Client: The target is small ribosomal subunit protein bS16: MVRIRLRRVGAKKKPSYRIVVAPKEAPRDGRFIEILGYYNPRTEPETVEVKLDRAAYWLSVGAQPSEPVARMFRRLNLLDENGRPIPLSQDNAETQSNGDASAVSASAA

The starting nanobody is: DVQLVESGGGLVQPGGSLRLSCAASGFTVIDYAMGWFRQAPGKEREFIGAIYGRDRTLRYAVSEWGRFTISRDNSKNTLYLQMNSLRPEDTAVYYCAASERDPRINAEDYDYWGQGTLVTVSS

Predicted structure:
């Protein structure tokens, strides 16, 4: 089974974090499967970044977020208060912008 | 002819909620990085957050995280900012911006801007 956790990167004076999917048995500093985002406490303002659709996919297949990641995901409405995955609302990306005709799609409204 | 038009601003009491809209024309919002900024009187524009890409990459300033939610509706070619638990310090002109590149936190990296919509939170 896989987990979703923060992996520290950068120098000891300037930490930042990747949000990663990794095998359950992997060491904290070991290999990972996918990067889902970043948390950078050093930017002004501090920033967090998450690929919503990728995070939702891994949650749907049973990936277990660590508590810091679960807090992030609850704030993003990826998890409910009980830690269960919330389905993403549609933003019609697959049907509207497929085929690289972005300007044409917009004008068709 | 690229155009961004913000709407939904107004006067709201502290603790209240407001949803801002940004109607885009001349391009498709899914193909651009779409961001929200705000500018309080006498201050520089401040990054709130952005949404980009088919996998809906979200980037937020941590101070607004949890209170403000960015979304987009591709069928209406519109970007939204839902603001909850509003405070007097949230009083500002709110701007929608678009970039042809990946989202950045600096205003100088955005190519197109709306005229802004004023949000006033009375104390």
């Amino acid at each position: 089974m896989v987990r979703i956790r923060l992996r520290r990167v950068g120098a000891k004076k300037k930490p930042s974090y990747r949000i990663v999917v990794a095998p359950k048995e992997a060491p904290r500093d070991g290999r990972f499967i996918e990067i889902l985002g970043y948390y950078n406490p050093r930017t002004e303002p501090e920033t967090v970044e998450v690929k919503l659709d990728r995070a939702a996919y891994w949650l749907s297949v049973g990936a277990q977020p660590s508590e810091p990641v679960a807090r992030m995901f609850r704030r993003l409405n990826l998890l409910d208060e009980n830690g269960r995955p919330i389905p993403l609302s549609q933003d019609n990306a697959e049907t509207q912008s497929n085929g690289d005709a972005s300007a044409v799609s917009a004008s068709a409204a | 002819d690229v155009q961004l038009v913000e709407s939904g601003g107004g006067l709201v009491q502290p603790g209240g909620s407001l949803r801002l809209s940004c109607a885009a024309s001349g391009f498709t919002v899914i193909d651009y990085a779409m961001g929200w900024f705000r500018q309080a009187p006498g201050k520089e524009r401040e990054f709130i957050g952005a949404i980009y890409g088919r996998d809906r990459t979200l980037r937020y300033a941590v101070s607004e995280w949890g209170r403000f939610t960015i979304s987009r509706d591709n069928s209406k070619n519109t970007l939204y900012l839902q603001m909850n638990s509003l405070r007097p310090e949230d009083t500002a002109v709110y701007y929608c911006a678009a970039s042809e590149r990946d989202p950045r936190i600096n205003a100088e990296d955005y190519d197109y801007w709306g005229q802004g919509t004023l949000v006033t939170v009375s104390s």

Consultant: Every structure and effect discussed here is predicted, and none comes from a binding measurement.

Client: Numbering sequentially along each chain, what does L58D in the binder's CDR2 do?

Consultant: It is predicted to impair binding severely. Leu58 makes a backbone hydrogen bond with target Val50 and rests against target Leu52. The aspartate design has no reliable pose, plausibly because a charge is costly to bury on this hydrophobic patch. The start remains the current lead.

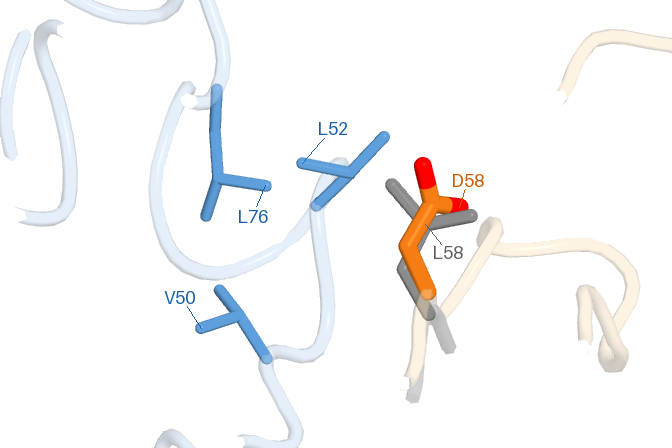
L58D is overlaid on the earlier pose near target Val50, Leu52 and Leu76, with the old side chain gray, the new one orange and target residues blue. Dashes in these pictures mark polar contacts in a single prediction; some don't hold up in repeat predictions, and the text doesn't count them.

Client: What about D55E+R59F, both in CDR2?

Consultant: Predicted binding is about the same, so neither is kept. Glu55 retains the backbone bonds to target Leu52 and Asp53, but leans on target Arg54 instead of Lys51. Phe59 lies against target Thr47 and Glu49 as Arg59 does, without the salt bridge to Glu49.

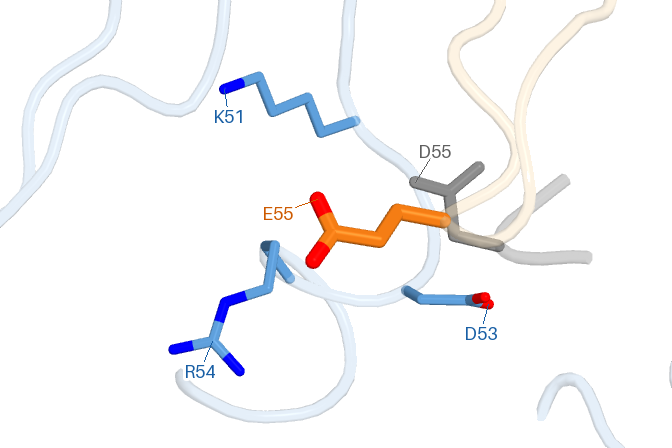
D55E is shown with target Lys51, Asp53 and Arg54.

Client: And R54N in the same loop?

Consultant: It is expected to bind about as well, and is set aside. Either residue only grazes target Asp53, so there seems little to gain or lose.

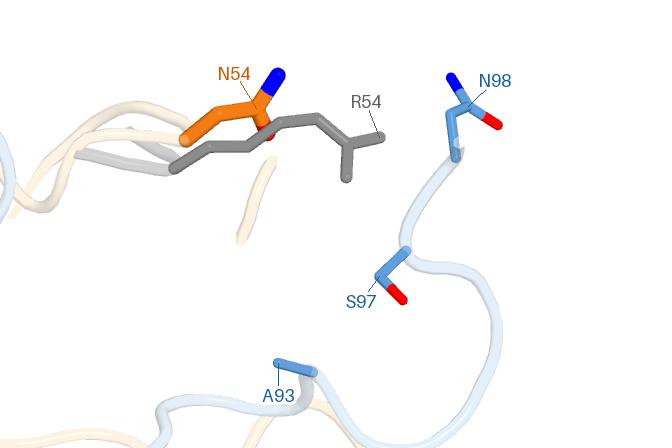
R54N appears near target Ala93, Ser97 and Asn98.

Client: How does R54S+R56H fare?

Consultant: This design is expected to be a weaker binder, and cannot be placed with confidence. In the current lead, Arg56 forms salt bridges with target Asp53 and Asp91, packs against Leu52 and Leu88, and hydrogen-bonds to the Ser89 backbone. A shorter, mostly neutral histidine probably cannot do all that, though the substitution at peripheral position 54 may contribute.

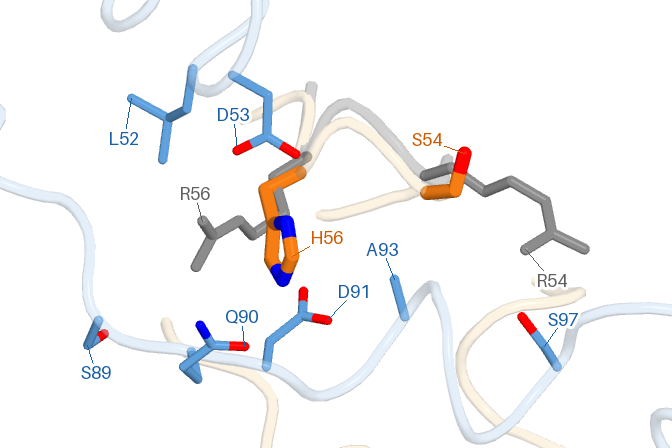
R54S+R56H is overlaid on the earlier pose beside target Leu52, Asp53, Ser89 and Asp91.

Client: What happens with L58F?

Consultant: It is predicted to impair binding. Phenylalanine keeps both the backbone bond to target Val50 and the contact with target Leu52, so the contacts leave this unexplained. The ring may be too bulky for a comfortable fit.

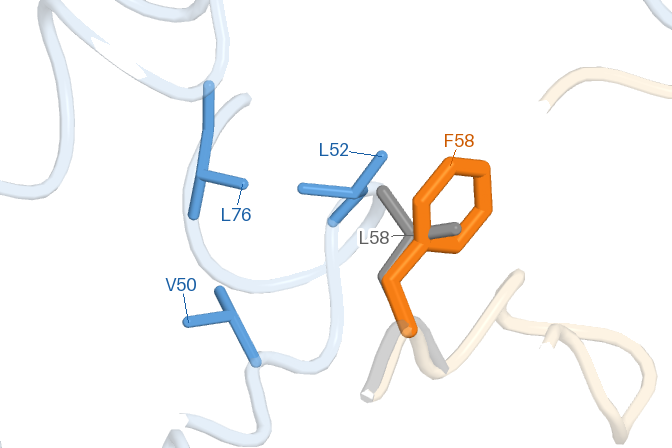
L58F is shown with target Val50, Leu52 and Leu76.

Client: And T28S, over in CDR1?

Consultant: Expected binding is essentially unchanged. The pose shifts, but neither threonine nor serine has a lasting contact with the target.

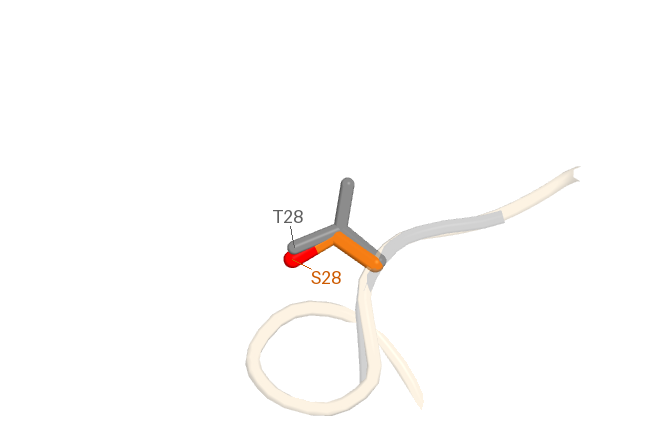
T28S is shown with the old binder overlaid on the new pose and no target residue nearby.

Client: What about T28N?

Consultant: Again, no real change in binding is predicted. The pose moves here too, and asparagine finds no steady partner. Thr28 stays.

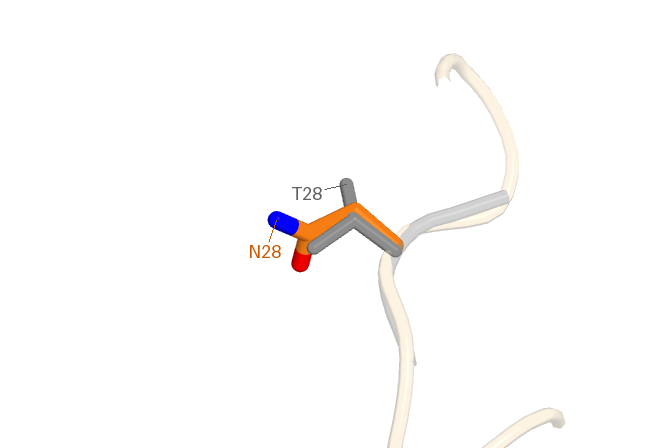
T28N is shown with the old binder overlaid on the new pose and no target residue close enough to draw.

Client: What does Y52R do in CDR2?

Consultant: It is predicted to improve binding. Tyr52 has no consistent target contact, whereas arginine forms a salt bridge with target Glu49. Its long, positive side chain appears to suit this acidic strand residue, which also pairs with binder Arg59. This design becomes the current lead.

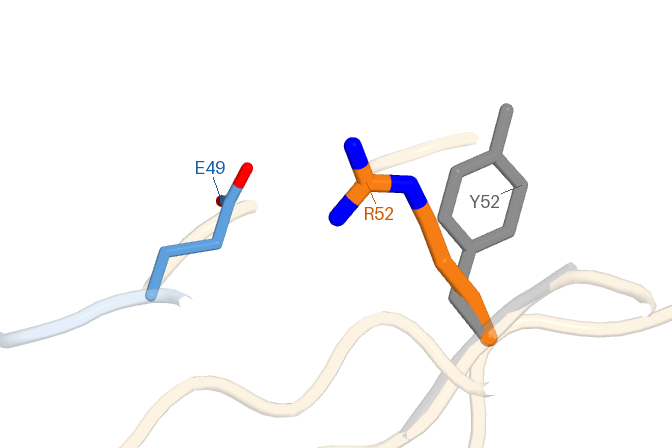
Y52R is shown beside target Glu49, with the old binder overlaid on the new pose.

Client: On that background, how does D55N+R56T do?

Consultant: It is expected to be a much weaker binder, with no dependable pose. Asp55 and Arg56 both bond to the target backbone at Leu52, and Arg56 pairs with target Asp53 and Asp91. Threonine lacks that reach and charge, a likely cause, although the two substitutions are not separated.

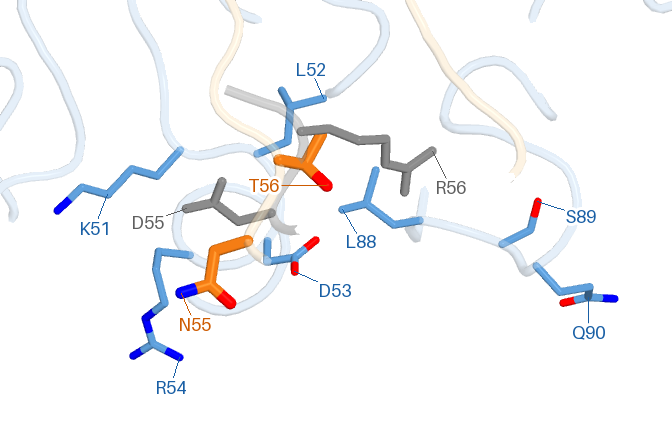
D55N+R56T is shown among target Lys51, Leu52, Asp53 and Leu88.

Client: And L58A+I105V, spanning CDR2 and CDR3?

Consultant: The pair is predicted to impair binding. Ala58 keeps the contacts with target Val50 and Leu52 but offers less hydrophobic surface. Val105 loses isoleucine's faint contacts around target Thr43 to Thr47. Elsewhere, binder Arg59 gains packing with target Thr47, while framework Ala61 and Val62 lose theirs with target Pro45 and Tyr39, respectively. Either substitution could be responsible.

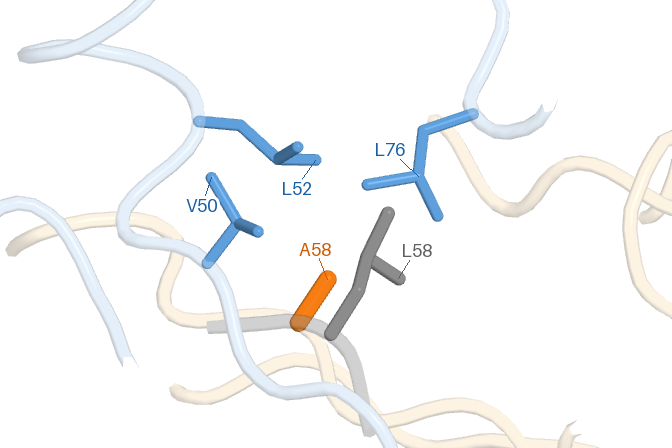
L58A is shown with target Val50, Leu52 and Leu76.

Client: What about R56G alone?

Consultant: A far weaker binder is expected, and no trustworthy pose emerges. Glycine removes the side chain that bridges target Asp53 and Asp91 and covers Leu52, and may also loosen the loop. This single substitution is the most direct evidence that Arg56 matters.

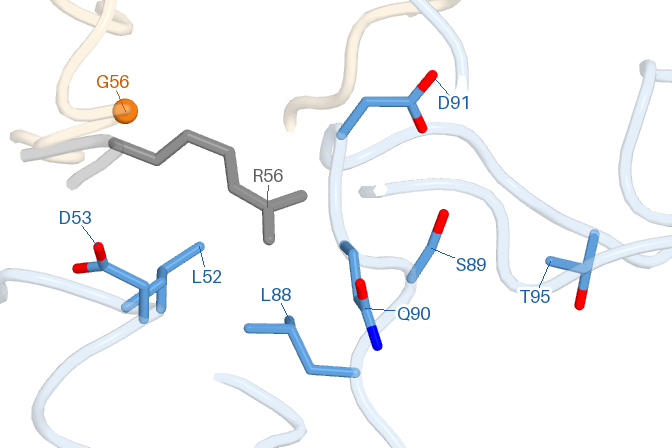
R56G is shown with target Leu52, Asp53, Leu88 and Asp91.

Client: How does I30R in CDR1 fare?

Consultant: This design is expected to be a stronger binder. Ile30 has no stable partner, while Arg30 makes a salt bridge with Asp91 in a target loop. As at position 52, an arginine seems to turn an idle position into a useful charge pair. The current lead now carries Y52R+I30R.

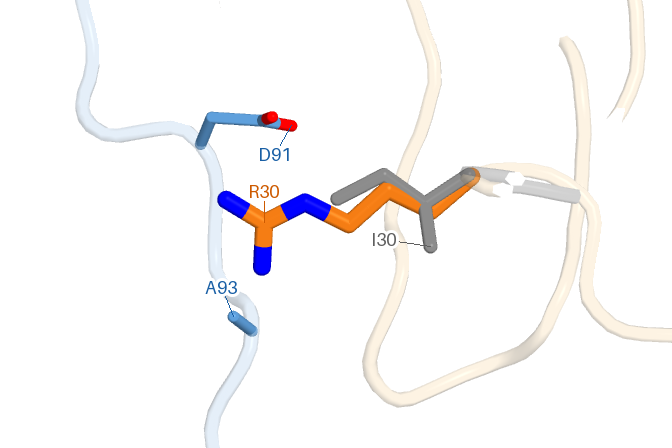
I30R is shown near target Asp91 and Ala93, with the old binder overlaid on the new pose.

Client: What does D55E+R59F do on this background?

Consultant: Here it is predicted to impair binding greatly. Glu55 again moves from target Lys51 to Arg54, and Phe59 gives up the salt bridge to target Glu49. This time binder Arg52 loses its bridge to Glu49 as well. Binder Arg104 gains one, and Arg56 and Ile105 add packing, but these apparently do not compensate. The earlier neutral result may reflect having no Arg52 bridge to disturb.

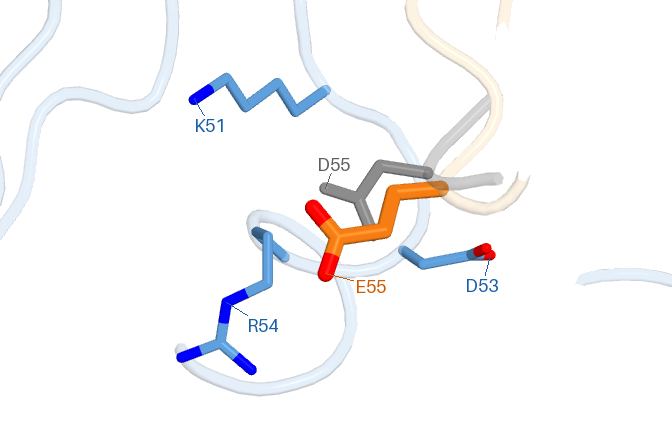
D55E appears beside target Lys51, Asp53 and Arg54.

Client: And D55Y+I105F?

Consultant: It is expected to be a much weaker binder. Tyr55 keeps the backbone bonds but trades target Lys51 for Arg54, and Phe105 settles against target Thr47. The bridge from binder Arg52 to target Glu49 disappears again. That shared loss is suggestive, but no design changes Asp55 alone.

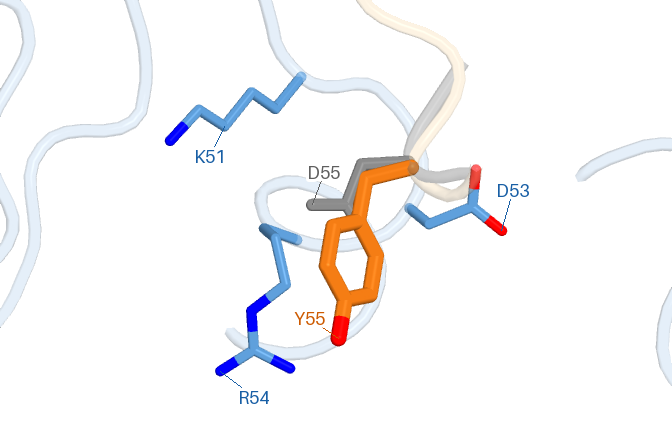
D55Y is shown with target Lys51, Asp53 and Arg54.

Client: What about R30I+R104K?

Consultant: Together they are predicted to impair binding sharply. Restoring Ile30 removes its position's salt bridge to target Asp91, and binder Arg56 loses its hydrogen bond to the target's Ser89 backbone. Position 104 in CDR3 has no steady contact with either side chain, so losing Arg30 is the likelier cause, though Lys104 may add to it.

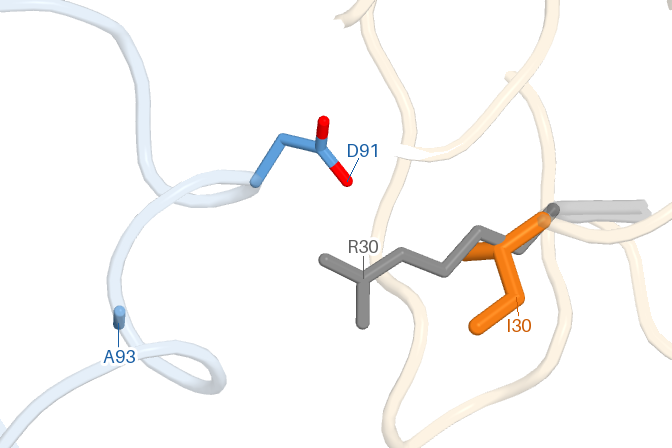
R30I is shown near target Asp91 and Ala93.

Client: And L58V+R104K?

Consultant: This pair is predicted to improve binding, and both substitutions join the current lead. Val58 keeps the backbone bond to target Val50 and the packing against Leu52, while Lys104 has no regular partner. The contacts do not explain the gain. Valine's preference for strand conformations might help, but neither substitution can be credited alone.

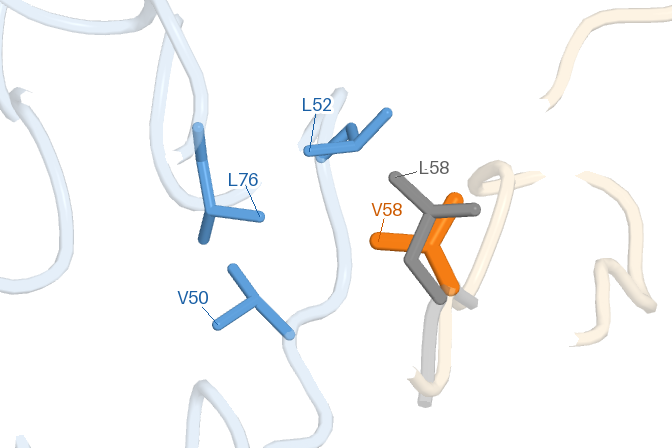
L58V is shown with target Val50, Leu52 and Leu76.

Client: Which design is best overall?

Consultant: The one carrying I30R+Y52R+L58V+R104K, which has a confidently modelled interface and is expected to be a much stronger binder than the start: DVQLVESGGGLVQPGGSLRLSCAASGFTVRDYAMGWFRQAPGKEREFIGAIRGRDRTVRYAVSEWGRFTISRDNSKNTLYLQMNSLRPEDTAVYYCAASERDPKINAEDYDYWGQGTLVTVSS

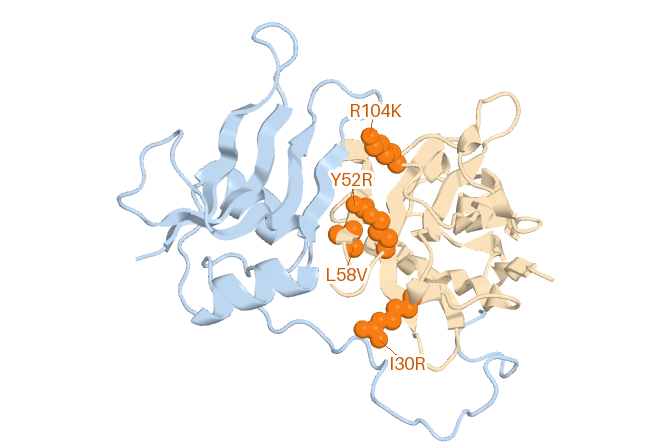
The whole final complex is shown with the target pale blue, the binder pale orange and side chains that differ from the start as orange spheres.

Client: So what does this target want from a binder?

Consultant: The predictions favor backbone pairing of binder residues 55, 56, 58, 60 and 62 along target Glu46 to Asp53. Beside that, framework Tyr60 and Trp65 cover target Leu76, and Trp65 also meets Val48, Met72 and Arg75, though neither aromatic is varied here.

They also favor arginines facing the target's acids: Arg56 at Asp53 and near Asp91, Arg52 and Arg59 at Glu49, and Arg30 at Asp91. Binder position 58 does best with a medium-sized aliphatic side chain, valine or leucine, while positions 28 and 54 tolerate the single polar substitutions tried.

The predictions argue against replacing Arg56, putting an acid or an aromatic ring at 58, and making combined changes involving Asp55 that cost Arg52 its salt bridge.